Side-chain changes in a minibinder against a Listeria sugar transporter subunit

The target was subunit IIA of a lactose/cellobiose transporter from Listeria, part of the bacterial phosphotransferase system for sugar uptake. Its site consisted of two helical stretches and the very beginning of the chain.

The target sequence: MEGTELQSFKIISSAGDASSLFLKAVQHAEKSEFAEAEACIEQANQSLREAHHVQTSLIQEEANGSSKELSLLLIHAQDHLMNAFVYSDLVKSVLNLYKRLDEK

The starting design, an 83-residue minibinder: SEAREIIKRLVRLLRKELRRIQESGEDDEAEAKLIGYGAVRELELNGADDLAEKVREAVKNGSPEEILAAAIEALEEWLEENQ

The predicted pose of the binder on its target:
């Protein structure tokens, strides 16, 4: 498999893993399992950094004249990554809401 | 639909890779698992959790060839069900 295609799969897989872990963190927060939720968030952020690192590497390869045609698969991989970033931005707020509900 | 076009492209890429492995005998377990999990995530994004689980089982238990075959089968089944 070509390197750019494989890196696109790597983004899809790692970003998807991050999104799944963020969802698990919300599920833990719903049960007032806040330590477990924070652990899931930490793991999700690791997967998100892995996906983002692959994206950065692809940008660097293009800038160095290793131009490859922009592919539908790579564009789609960015959609997965963006979904994971949105979850990352929201999960802390959701966690805080559940913590406030427990304080009542 | 865009989902159909993405999944058609995944099937083409996976069939090409499977053929390469079968003809060369050269595979990479980590790459096959990465590809398999990518297919799992794509199926889940499209609400096909039962199909995604079939691929996930192959990723856990299968050889590189078996992982790619299972991913292709699940993605093609999705295409047949979502015409």
């Amino acid at each position: 498999m070509e390197g750019t295609e494989l890196q696109s799969f790597k983004i899809i897989s790692s970003a998807g893993d991050a999104s799944s872990l963020f969802l698990k963190a919300v599920q833990h927060a719903e049960k007032s399992e806040f330590a477990e939720a924070e652990a899931c968030i930490e793991q999700a952020n690791q997967s998100l950094r892995e996906a983002h690192h692959v994206q950065t590497s692809l940008i660097q390869e293009e800038a160095n004249g290793s131009s490859k045609e922009l592919s539908l698969l790579l564009i789609h991989a960015q959609d997965h990554l963006m979904n994971a970033f949105v979850y990352s931005d929201l999960v802390k707020s959701v966690l805080n809401l559940y913590k406030r509900l427990d304080e009542k | 639909s865009e989902a159909r076009e993405i999944i058609k492209r995944l099937v083409r890429l996976l069939r090409k890779e499977l053929r390469r492995i079968q003809e060369s005998g050269e595979d990479d377990e980590a790459e096959a698992k990465l590809i398999g999990y990518g297919a799992v995530r794509e199926l889940e994004l499209n609400g096909a959790d039962d199909l995604a689980e079939k691929v996930r089982e192959a990723v856990k238990n299968g050889s590189p060839e078996e992982i790619l075959a299972a991913a292709i089968e699940a993605l093609e089944e999705w295409l047949e069900e979502n015409q």

On the target, one stretch of the site ran from Glu5 to Ser20, with Met1 in a loop just before it. The other supplied Leu72, Leu73, His76 and His80. The binder faced them with its first and second helices. Every change was made in the binder, and each mutant was built on the best design so far and compared with it. All structures and effects described here were predicted by computation and judged at the interface, not measured.

The first mutant was Gly38→Gln, in the second helix, where glycine only grazed the target's Phe9, Ile12 and Ser13. The predicted effect was negative, and the starting design stayed. The mutant could not be placed reliably on the target. Glycine has no side chain, so it may have allowed a close approach between helices that glutamine obstructed.

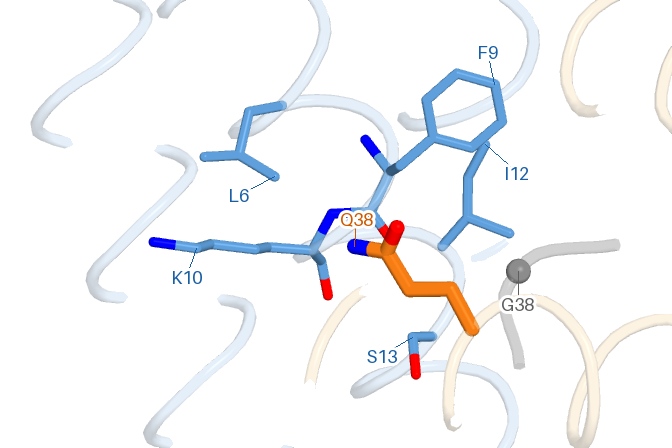
Gly38→Gln, with the old residue in gray, the new one in orange and target residues, including Phe9, Ile12 and Ser13, in blue. Throughout, dashed lines are the polar contacts of just the one model drawn; some don't hold up in repeat predictions, and the text doesn't count them.

A turn away, Ile35→Trp replaced a side chain that rested against the target's Met1 and Phe9. It was predicted to diminish binding and was dropped. No trustworthy arrangement of the complex emerged. Both residues are hydrophobic, so the likely trouble was the size and shape of tryptophan's rigid double ring.

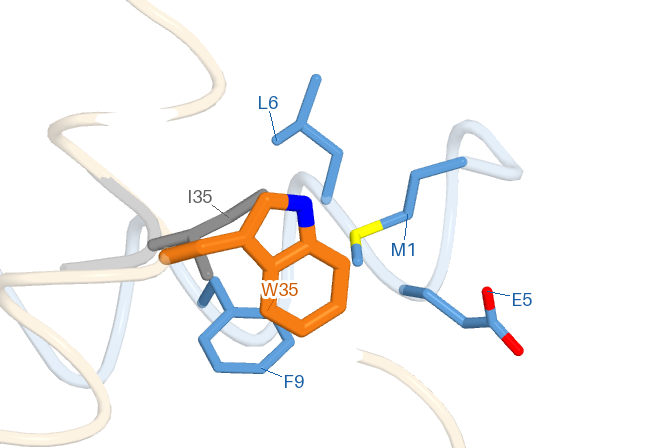
Ile35→Trp, laid onto the earlier design's pose, near target Met1, Leu6 and Phe9.

In the first helix, Leu10→Met altered a residue lying against the target's Phe9. This was expected to enhance affinity, and it became the best design so far. Methionine kept Phe9 and also reached the target's Leu73. Its longer, unbranched chain probably let it connect hydrophobic surfaces on both stretches of the site.

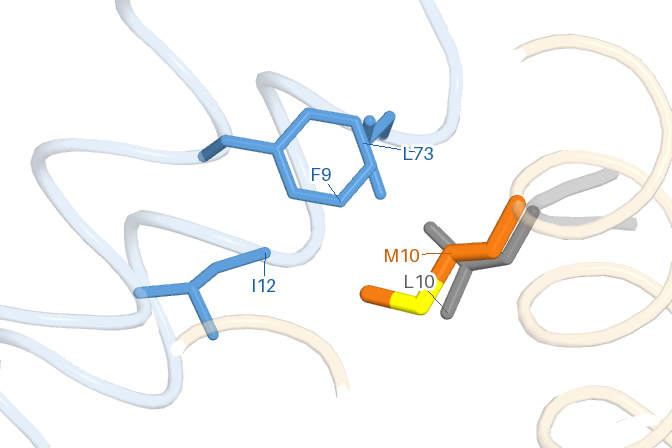
Leu10→Met with target Phe9, Ile12 and Leu73.

Next came Ile35→Trp + Arg41→Phe + Glu42→Leu, all in the second helix. Ile35 now leaned on the target's Leu6 and Phe9. Arg41 lay over target Gly16 and Asp17, forming a salt bridge with the latter, and Glu42 hydrogen-bonded to target His76 and His80. The combination was predicted to be very harmful and was discarded, with no dependable pose to inspect. Greasy side chains cannot make those polar bonds, which may have added to the cost already seen for tryptophan, but the shares could not be separated.

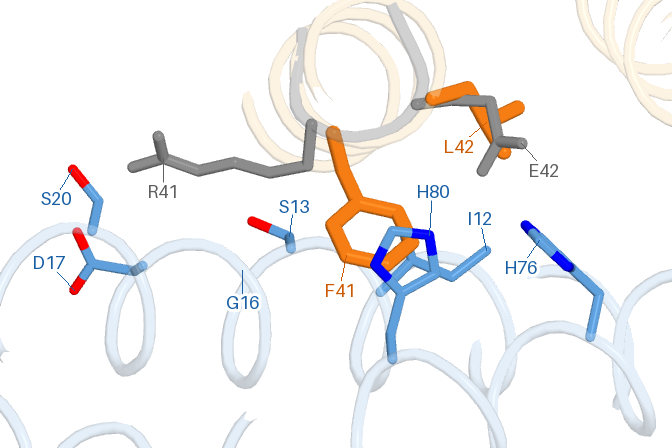
Arg41→Phe + Glu42→Leu, laid onto the earlier design's pose, near target Gly16, Asp17, His76 and His80.

Gly38→Leu put a hydrophobic side chain where glycine skimmed the target's Phe9, Ile12 and Ser13. The predicted effect was strongly negative, so glycine remained. The binder's placement was again uncertain. With both a polar and a nonpolar replacement disfavored, lack of room was the simplest explanation.

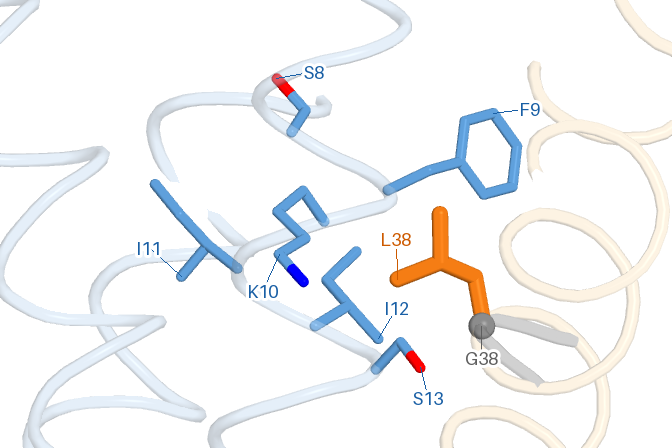
Gly38→Leu, laid onto the earlier design's pose, beside target Phe9, Ile12 and Ser13.

Glu5→His changed a first-helix residue that just brushed the target's Leu72. It was predicted to be harmless but no help, and was not kept. Histidine found no consistent partner on the target, suggesting that this position lay at the margin of the interface.

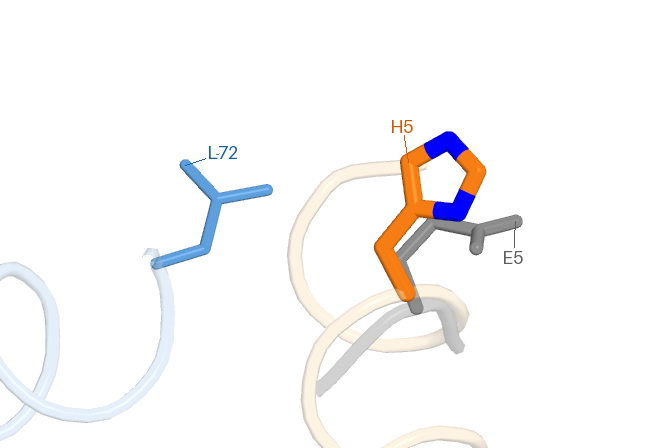
Glu5→His in the binder, with target Leu72.

Met10→Leu + Leu34→Ser + Glu42→Tyr involved both helices. Met10 had touched the target's Phe9 and Leu73, Leu34 had covered its Phe9 and Lys10, and Glu42 had bonded to its His76 and His80. This mutant was expected to reduce affinity sharply and was set aside. It gave no reliable complex. Leucine undid an earlier gain, serine offered little for packing, and tyrosine probably could not reproduce the carboxylate's bonds to the histidines. Any of these could have contributed.

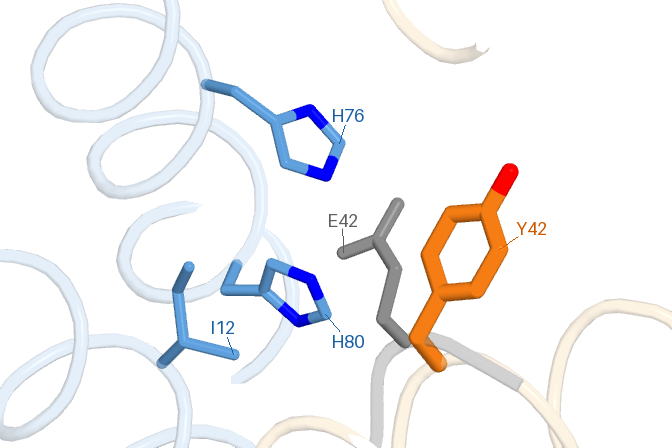
Glu42→Tyr, laid onto the earlier design's pose, with target Ile12, His76 and His80.

Tyr37→Ser shortened a second-helix residue that made only glancing contact with the target's Ser13. It was predicted to boost binding greatly, and it joined Met10 in the best design so far. Serine touched Ser13 just as lightly, while the binder's Leu34 shifted from the target's Phe9 to its Leu6. These contacts did not explain so large a gain. Perhaps removing a bulky ring let the helix settle more comfortably.

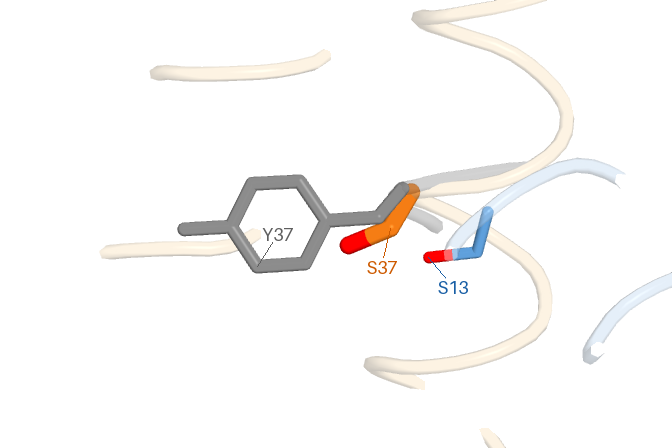
Tyr37→Ser beside target Ser13.

Farther along that helix, Leu45→Lys replaced a leucine resting on the target's His80. The predicted effect was neutral, and leucine was retained. Lysine lay against both His76 and His80 of the target, so its long hydrocarbon stem may simply have stood in for leucine.

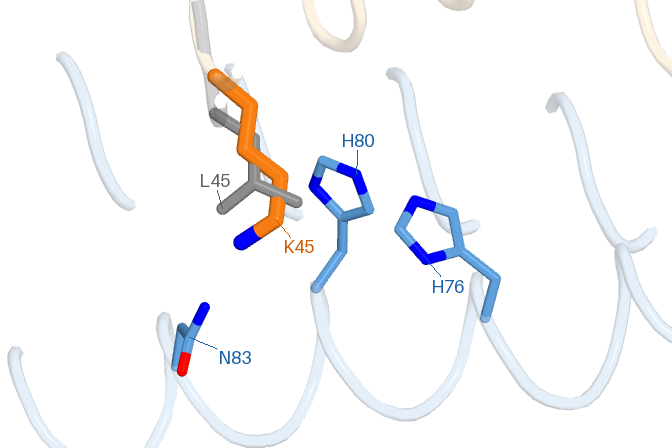
Leu45→Lys with target His76, His80 and Asn83.

In Glu5→Ile + Lys16→Tyr + Glu42→Tyr, the binder's Glu5 and Lys16 had only faint contact with the target's Leu72 and Glu2, respectively, while Glu42 held the histidine pair. Binding was predicted to diminish greatly, and none of the changes was kept. No pose could be trusted. Every mutant that had removed Glu42 had now fared very poorly, which pointed to its hydrogen bonds, although it had always been changed alongside other residues.

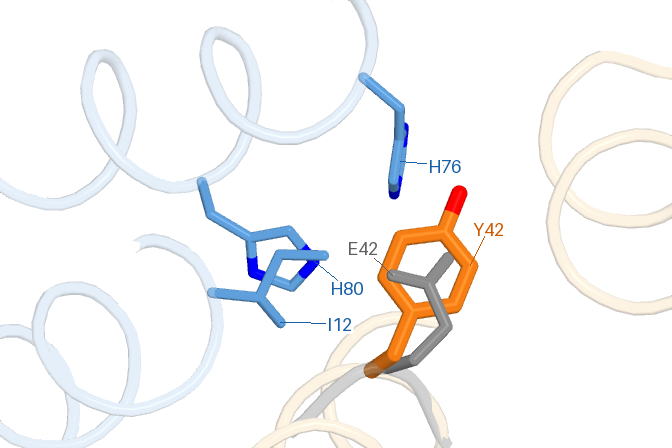
Glu42→Tyr, overlaid on the earlier design's pose, near target Ile12, His76 and His80.

Leu34→Phe placed an aromatic ring where leucine sat against the target's Leu6 and Lys10. Affinity was expected to stay about the same, so leucine stayed too. Phenylalanine kept the Lys10 contact and lost Leu6. Its broader surface may have compensated, and the position apparently had room for it.

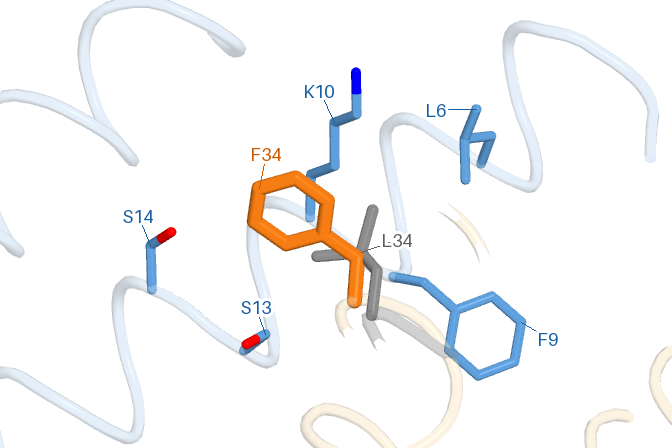
Leu34→Phe among target Leu6, Phe9, Lys10 and Ser13.

Arg9→Glu + Glu31→Lys + Arg41→Lys rearranged the binder's charged residues. Arg9, in the first helix, had scarcely reached the target's Ser71 and Leu72. In the second, Glu31 had rested on target Leu6, and Arg41 on target Gly16 and its salt-bridge partner Asp17. The predicted effect was positive, and all three changes entered the best design so far.

Glu9 had no lasting target contact. Lys31 kept Leu6 and added a hydrogen bond to the backbone of the target's Met1, while Lys41 preserved arginine's contacts and added a hydrogen bond to the target's Ser20. Lysine's amino group can donate to a backbone carbonyl or a serine oxygen, so these bonds were plausible sources of the gain, but no single change could be credited.

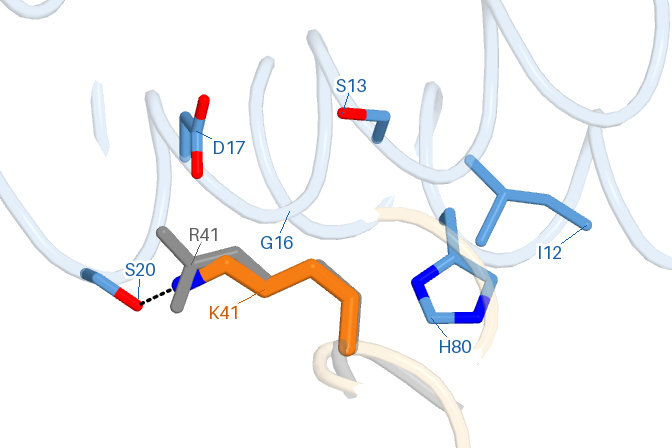
Arg41→Lys with target Gly16, Asp17 and Ser20.

Gly38→His + Lys41→Asn + Leu45→His ran along one face of the second helix. Gly38 had sat near the target's Phe9, Ile12 and Ser13, Lys41 had engaged its Gly16, Asp17 and Ser20, and Leu45 had met its His80. The set was predicted to be highly harmful and was not carried forward. The complex was too uncertain to read contacts from. Crowding at position 38 would fit the earlier mutants, and short, neutral asparagine could not have kept the salt bridge.

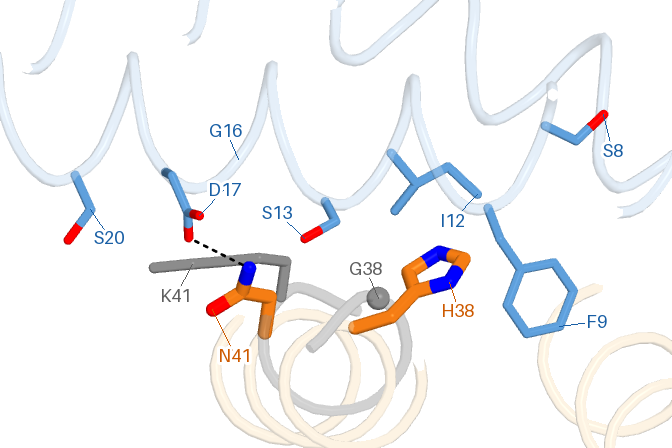
Gly38→His + Lys41→Asn near target Phe9, Ile12, Ser13, Asp17 and Ser20.

Back in the first helix, Leu14→Val trimmed a side chain touching the target's Phe9. Predicted binding was essentially unchanged, and leucine was left in place. Valine still reached Phe9, so the smaller hydrophobic residue seemed sufficient.

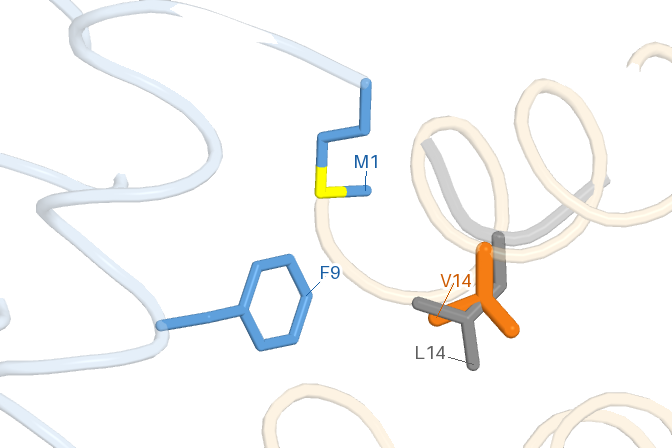
Leu14→Val with target Met1 and Phe9.

Lys31→Phe exchanged the lysine that lay on the target's Leu6 and bonded to its Met1 backbone. This was expected to reduce affinity, and lysine was kept. Phenylalanine still met Leu6 but could not make the hydrogen bond. Elsewhere, the binder's Glu17 lost its hold on Met1, and its Leu14 left the target's Phe9. The target's Glu5 gained a salt bridge with binder Arg12 but also came near the like charge of binder Glu9. The lysine may therefore have helped to position this whole end of the interface.

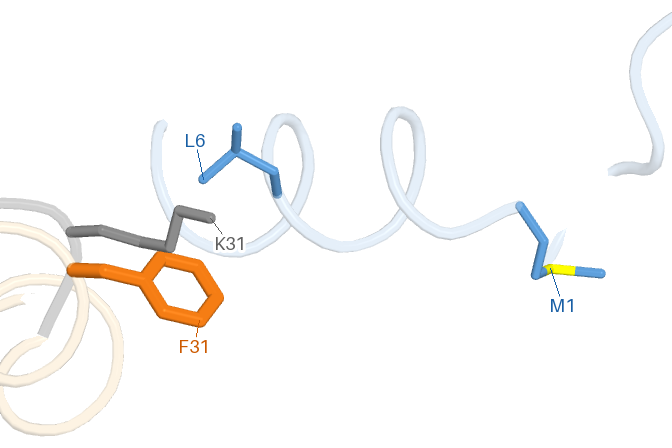
Lys31→Phe beside target Met1 and Leu6.

Glu5→Asp + Glu17→Pro + Ser37→Asn altered three separate spots. The binder's Glu5 and Ser37 had lightly touched the target's Leu72 and Ser13, respectively, and Glu17 had lain against its Met1 and hydrogen-bonded to that backbone. Together the changes were predicted to be harmless, without benefit, and were not adopted. Asp5 still grazed Leu72, Pro17 touched Met1 without the bond, and Asn37 made hydrogen bonds to the target's Ser13 and Asp17. Meanwhile, binder Lys31 lost its bond to Met1, and binder Leu14 and Leu34 parted from target Phe9 and Leu6. Gains and losses may have cancelled.

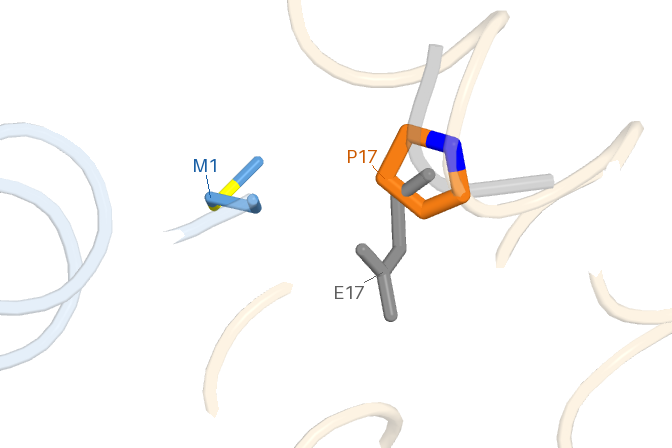
Glu17→Pro with target Met1.

The best design overall carried Arg9→Glu + Leu10→Met + Glu31→Lys + Tyr37→Ser + Arg41→Lys. Relative to the start, the predicted effect was strongly positive, and the interface was modelled with confidence.

Its sequence: SEAREIIKEMVRLLRKELRRIQESGEDDEAKAKLIGSGAVKELELNGADDLAEKVREAVKNGSPEEILAAAIEALEEWLEENQ

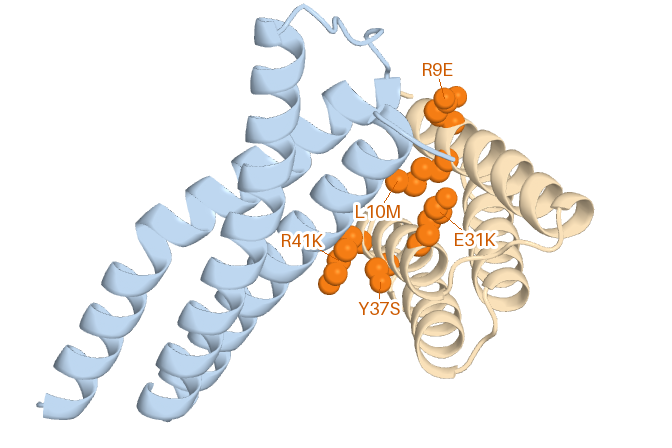
The whole final complex, with the target in pale blue, the binder in pale orange and the side chains that differ from the start as orange spheres.

What, then, did this target want from a binder? The predictions favored a hydrophobic center around the target's Phe9, supplied by the binder's Met10, Leu13, Leu14 and Ile35. Methionine was preferred to leucine at position 10, where it also reached target Ile12 and Leu73. On either side, binder Ile6 covered target Leu72 and His76, and binder Leu34 covered target Leu6 and Lys10. Valine at binder position 14, phenylalanine at 34 and lysine at 45 were tolerated without advantage.

Around that center, the predictions favored well-matched polar side chains: lysine at 31 for the target's Met1 backbone, lysine at 41 for its Asp17 and Ser20, and glutamate at 42 for its His76 and His80. The evidence for positions 41 and 42 came only from combined changes. They also favored small residues facing the target's Ser13, with serine at 37 and glycine at 38. The choices to avoid, as modelled, were tyrosine at 37, a bulky side chain at 38, tryptophan at 35, phenylalanine at 31 and, probably, giving up the glutamate at 42.